Side-chain changes in a nanobody designed against TonB

The target was the energy transducer TonB from Gracilimonas sp., possibly just one domain of it. Its site combined strands and loops, with hydrophobic side chains lying among acidic ones.

Target sequence: MNKSVLLIFLLTFIISCTNGNDNQVFEFIACTEQGAPIEFLKVTEKPTFANGEVIKENAAQYPEMARRNDIEGVVEVSFEITSNGEAHDVYISNGIGGGADETSLSVVQNSQFVPAKFKNNPQCVRTKASVLFELDNPDNVILSLEFND

Starting nanobody (VHH, 124 residues): QVQLQESGGGLVQAGGSLRLSCAASGRTFRFYNIGWFRQAPGKEREFVATVSRNDGSTVYADFVKGRFTLSRDNAKNMVYLQMNSLKPEDTAVYYCGAGLPSSGRSEAEDYQYWGQGTQVTVSS

Backbone model:
Amino acid sequence: MNKSVLLIFLLTFIISCTNGNDNQVFEFIACTEQGAPIEFLKVTEKPTFANGEVIKENAAQYPEMARRNDIEGVVEVSFEITSNGEAHDVYISNGIGGGADETSLSVVQNSQFVPAKFKNNPQCVRTKASVLFELDNPDNVILSLEFND
Amino acid sequence: QVQLQESGGGLVQAGGSLRLSCAASGRTFRFYNIGWFRQAPGKEREFVATVSRNDGSTVYADFVKGRFTLSRDNAKNMVYLQMNSLKPEDTAVYYCGAGLPSSGRSEAEDYQYWGQGTQVTVSS
């Protein structure tokens, strides 16, 4: 086999598969016991929802108390995504009230995930979700994964 | 639904300055990250700068190295891109995008809503 044939296969594979994946490392907060110092770990794959997305539309119903009281905004939910893809240690880190905080907690607690990975090894990471409630679009509550920079 | 409109583009000589504006509709603008991208003819849209909805933090592409400054005024639903020391290589259509929070703010796929774009032309 000559070098030209090998180069063609490598170039084809790289073009098909390499959209930054092999060379990129991301830093996340490691899962830790409550009160422990913050530790960081590196991953090669960020977590996603089970379907591979990081945004879910129509993720919940807008609470009537929130709608009637003109409550809108972003609920921030802090949680761990375990190496098994489950939400763990879920709490509201910034709420807006009107039932939206409870709705957001529930939707995150009941979600399933593809975990973060380091070179195909699942990792447990702490991350954040944002749940957007908009009075101009009340039928579309949007859940997104928000990673710390 | 957020709607965006860019303005402030034009023709300028190399070394000059322009200030781009991104005006947004809707009271929910403040909940979105705002990014600037640019696209030259025959090239892909490339990241320029982004400002977080969360804490107003900014990230810049390496090729703007202290020449561009991004700022955000949520009370006016405006984001501004101050572009100084412009080079012919900065010639492109500049777009603003609005996206939900994620650690990925530097890819076009991180943004769900886009303006129509404004042309910037830097002559030699």

All structures and outcomes here were predicted by computation, and none was checked in the lab. Numbering is sequential along each chain and follows no antibody scheme.

At the start, the binder's CDR1 lay against target E72 to V74 and L132 to D136. CDR2 reached target V74, and CDR3 extended over target I55, I142 and F147. Each mutant was made from, and compared with, the best design so far, called the incumbent.

The first mutant, T28S with R53W and S103R, was favored by the calculation and became the incumbent. Binder S28 kept the hydrogen bond to target E134 and added a backbone hydrogen bond to D136. W53 stayed on target V74 but gave up arginine's salt bridges to E76 and E146 and its hydrogen bond to S130. Position 103 moved from target F147 to V54 and I55. Any of the three could have supplied the gain.

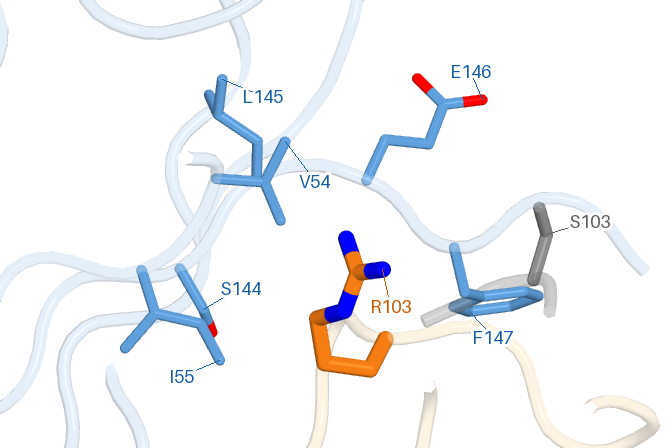
S103R near target V54, I55 and F147, with the old side chain in gray, the new one in orange and target residues in blue. In every panel, a dashed line is a polar contact in that particular model; some don't hold up in repeat predictions, and the text doesn't count them.

G26K with D110E was also favored, and both were carried forward. Glycine had only grazed target D136, whereas lysine rested against it and hydrogen-bonded to its backbone. Position 110 went from brushing target N148 to having no stable partner. A positive side chain beside an acidic loop seemed the likelier contributor, though it was not tested alone.

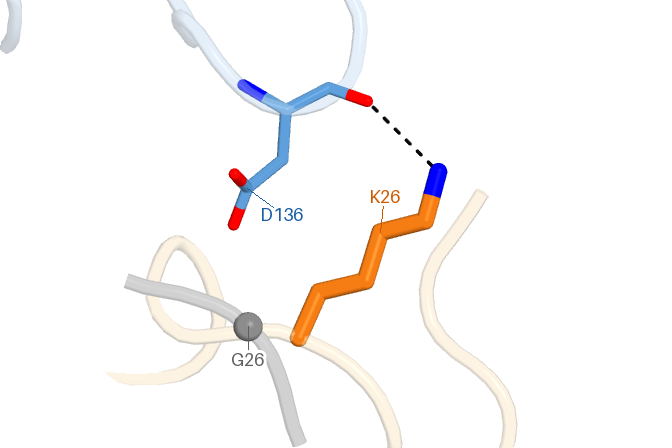
G26K beside target D136.

The calculation strongly disfavored S28T with W53R and G99R. The mutant could not be placed reliably on the target, so its contacts were unknown. Two mutations restored starting residues near target E134 and V74. The third put a bulky arginine at a glycine with no stable contact, which may have disturbed CDR3.

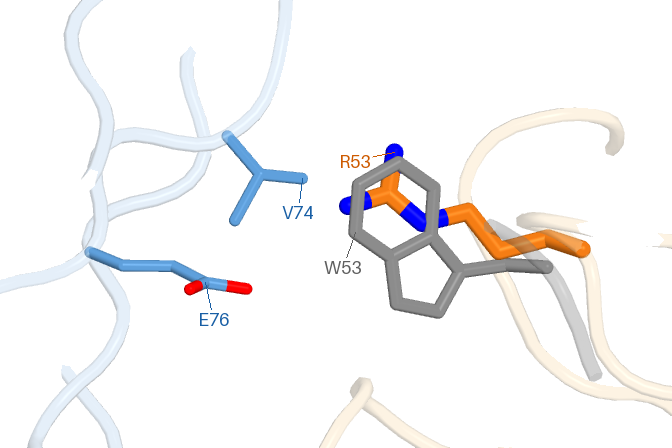
W53R near target V74 and E76.

F31H, on its own, was heavily disfavored. Phenylalanine had covered target E72, G73, V74 and L132, and histidine kept these contacts except for V74. The smaller, more polar ring probably suited this largely nonpolar patch less well.

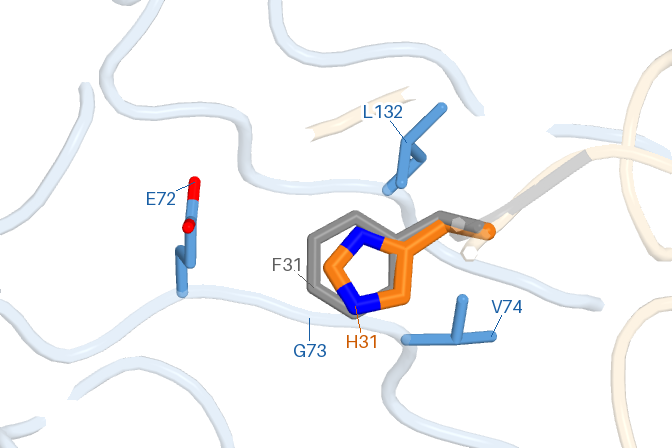
F31H against target E72, G73, V74 and L132.

Combining S28R, P101Q and S102E left the design far behind the incumbent, with no dependable pose. Previously, binder S28 had bonded to target E134 and D136, binder P101 had touched target V74, and binder S102 had bonded to target S144 and L145. Crowding, a looser loop or repulsion between the new glutamate and target E146 could each have contributed.

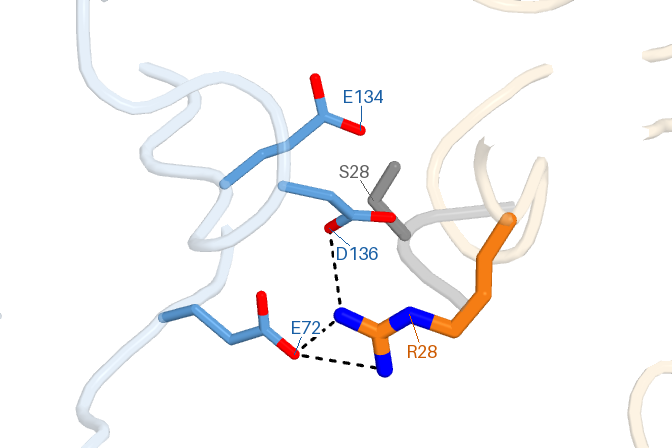
S28R near target E72, E134 and D136.

F31D with R103D was strongly disfavored too, and its placement was uncertain. Aspartates replaced the ring lying on target V74 and L132 and the long side chain that now lay on target V54 and F147. Short, charged groups would be expected to cover those hydrophobic surfaces poorly.

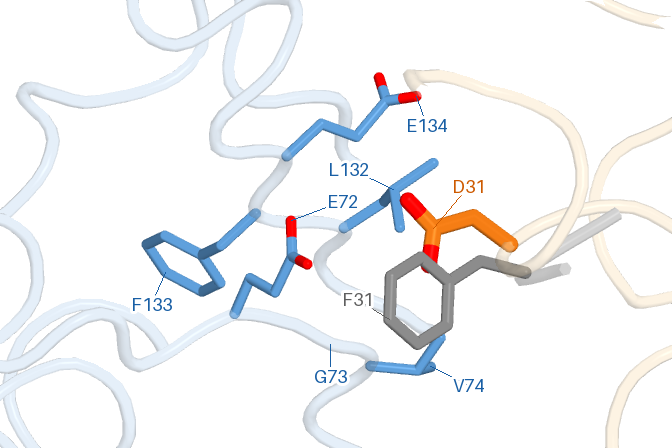
F31D among target E72, V74, L132 and E134.

For R27N with Y32H and P101K, the calculation went heavily against the mutant and offered no trustworthy pose. Binder R27 had made a backbone hydrogen bond to target D136, while the tyrosine had lain on target L132 and bonded to E134. The proline on target V74 was replaced as well, so the blame could not be assigned.

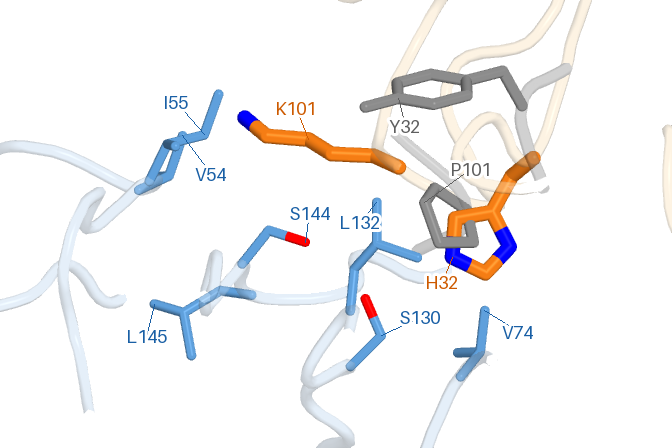
Y32H and P101K with target V74, S130 and L132.

K26H with S102T and R103K was disfavored. Histidine still touched target D136 but lost the bond to its backbone. Threonine only skimmed target S144 to E146, without serine's hydrogen bonds, and lysine kept target F147 but lost V74. Gains elsewhere, including a salt bridge from binder R27 to target D136, did not compensate.

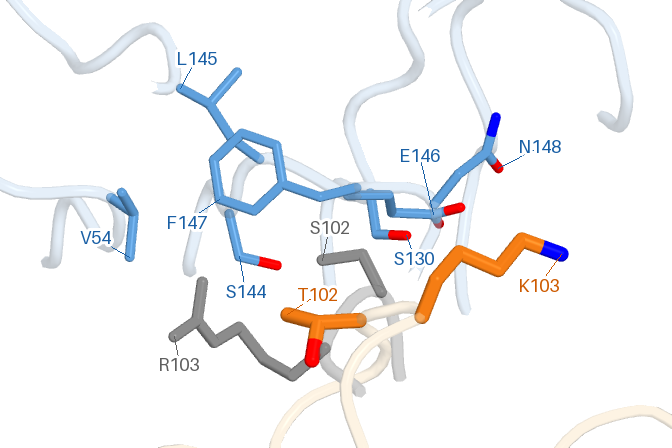
S102T and R103K near target V54 and S144 to F147.

R103L with E107T made essentially no difference, and the incumbent stayed. Leucine touched target I55 and F147 where arginine had touched V54 and F147, and position 107 had no stable contact either way. This suggested that nonpolar coverage mattered more than positive charge at binder position 103.

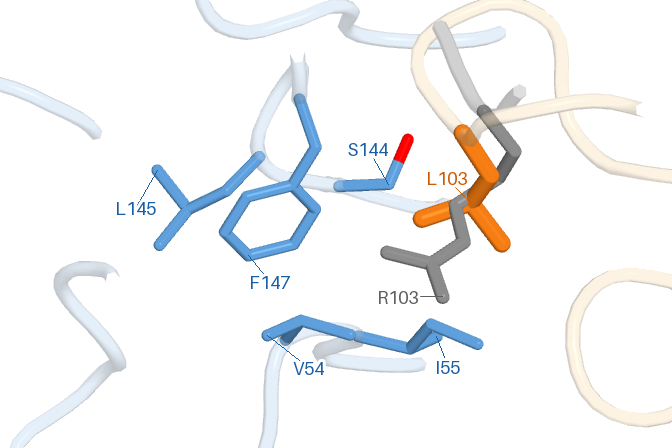
R103L beside target V54, I55 and F147.

The pair R30N and G104L was strongly disfavored, and no reliable complex emerged. Asparagine removed the charge behind a salt bridge to target E72. Binder G104 had no stable contact, but leucine there might have restricted the shape of CDR3.

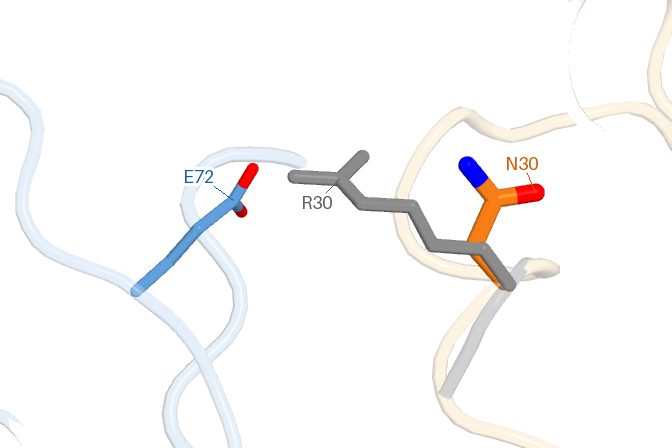
R30N next to target E72.

K26D with R27K and Y32P was likewise disfavored by a wide margin, leaving the pose unresolved. Binder positions 26 and 27 had both bonded to target D136, which a new aspartate could repel. Proline could not reproduce tyrosine's side-chain bond to target E134 and may also have bent CDR1.

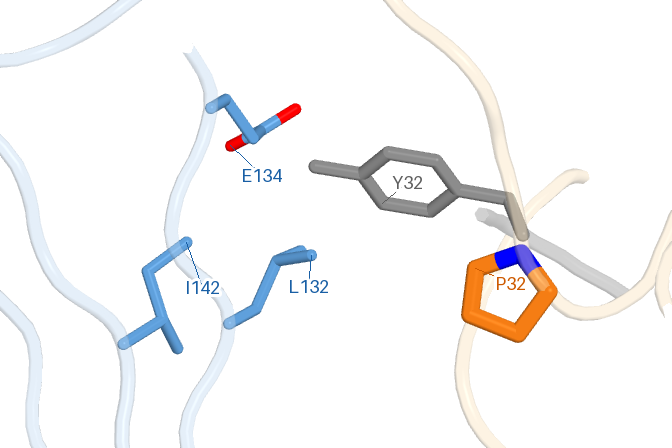
Y32P near target L132, E134 and I142.

The single mutation S28I was strongly disfavored. Serine had sat against target E134 and D136, hydrogen-bonding to both. The mutant gave no credible pose to inspect, but a bulky, branched side chain without a hydroxyl was plausibly a poor match for that polar spot.

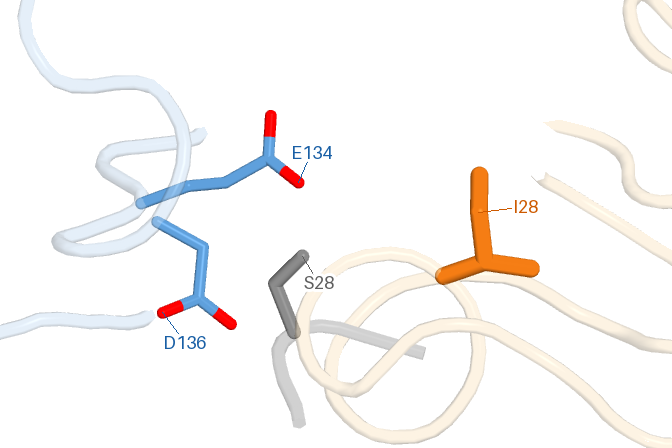
S28I beside target E134 and D136.

The calculation heavily disfavored K26G with R30D and F31W, and could not settle on a placement. The mutations removed the lysine on target D136, reversed the charge facing target E72 and enlarged the ring on target V74 and L132. Whether tryptophan alone would have been tolerated remained open.

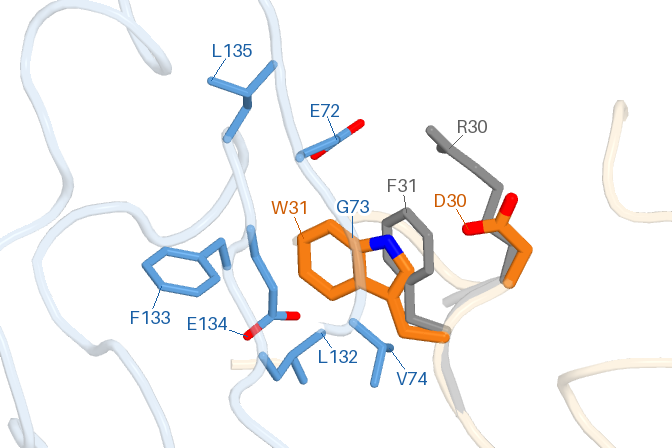
F31W and R30D with target E72, V74 and L132.

S28V with S102A fell far below the incumbent, again without a dependable pose. Both serines lost their hydroxyls, one beside target E134 and the other beside target S144 and L145. The earlier S28I result made valine a reasonable suspect, although alanine's share was unknown.

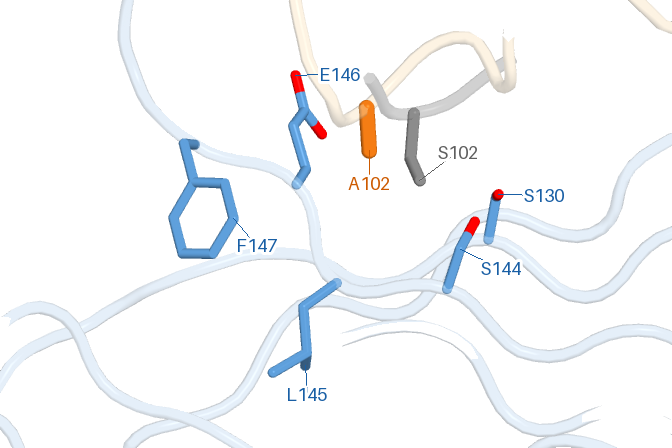
S102A near target S130, S144 and L145.

S102G alone was favored by the calculation and joined the incumbent. Serine's hydrogen bonds to target S144 and L145 gave way to a backbone-to-backbone bond with target F147. Neighboring binder P101 gained contact with target S130 and L132, plus a backbone hydrogen bond to S144. Glycine's small size and flexibility apparently let the loop settle in a way that outweighed the lost bonds.

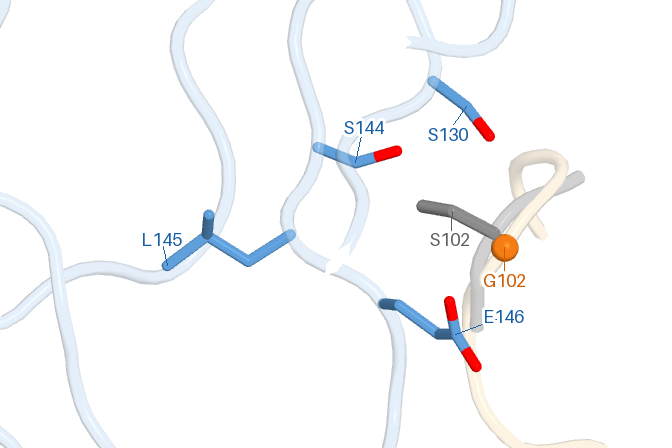
S102G with target S130 and S144 to E146.

L100D with R103S and G104I was strongly disfavored. Aspartate kept target I142 but lost I55. Arginine had by now lain against target V54, S144 and F147 and bonded to the backbone of L145, whereas serine merely brushed L145. Isoleucine found no stable partner, and binder K26 and E110 also lost interactions. Reduced hydrophobic coverage was a likely cause.

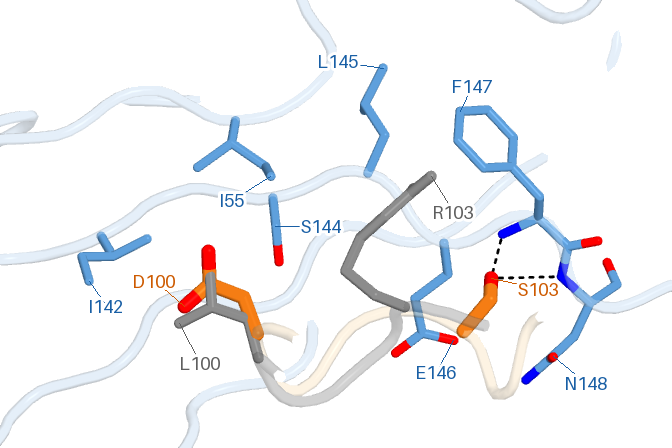
R103S and L100D near target I55, I142, L145 and F147.

The calculation disfavored E110W. Tryptophan touched target F147, as glutamate had in the incumbent, while binder Q112 lost its contact with target I55. The larger side chain seemed to gain no new partner and may have displaced a neighbor.

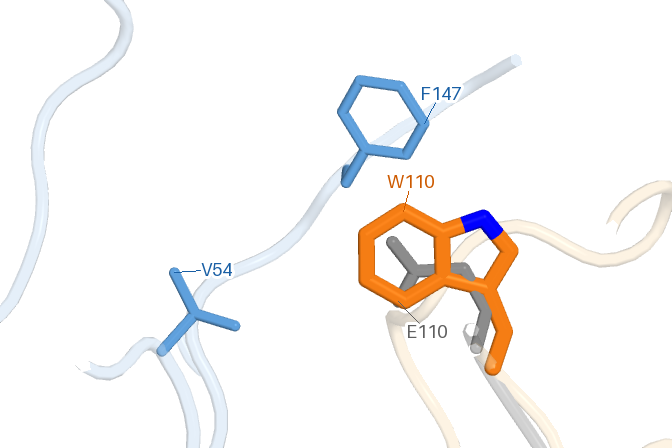
E110W beside target V54 and F147.

The best design overall carried G26K, T28S, R53W, S102G, S103R and D110E. It was strongly favored over the start, and its interface was predicted with confidence.

Final sequence: QVQLQESGGGLVQAGGSLRLSCAASKRSFRFYNIGWFRQAPGKEREFVATVSWNDGSTVYADFVKGRFTLSRDNAKNMVYLQMNSLKPEDTAVYYCGAGLPGRGRSEAEEYQYWGQGTQVTVSS

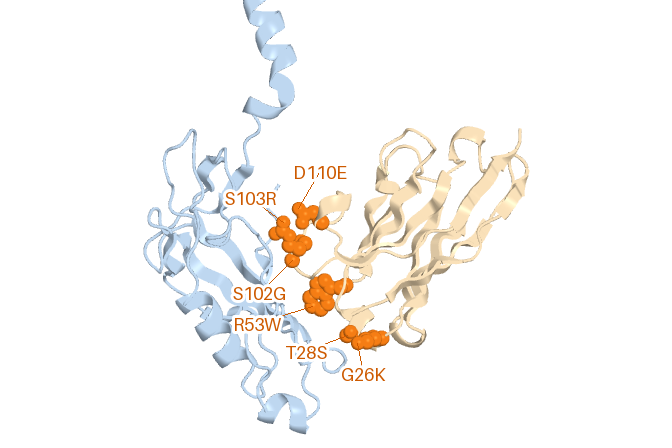
The final complex, with the target in pale blue, the binder in pale orange and side chains that differ from the start as orange spheres.

Against this target, the predictions favored a CDR1 that met the acidic loops with basic and hydrogen-bonding residues: binder K26 at target D136, binder R27 and R30 at target E72, and a small serine at 28 and tyrosine at 32 for target E134. They also favored phenylalanine at 31 over target V74 and L132, with binder W53 sharing V74. In CDR3, the preferred combination was leucine at 100 for target I55 and I142, proline at 101, glycine at 102 for backbone bonding, and arginine, or perhaps leucine, at 103 to cover target F147 and V54 or I55.

Single mutations gave the firmest guidance, arguing for glycine at binder position 102 and against a bulky hydrophobic residue at 28, a smaller polar ring at 31 and tryptophan at 110. The combined mutants suggested, less directly, avoiding acidic residues at 26, 30, 31, 100, 102 and 103, and large replacements for the glycines at 99 and 104.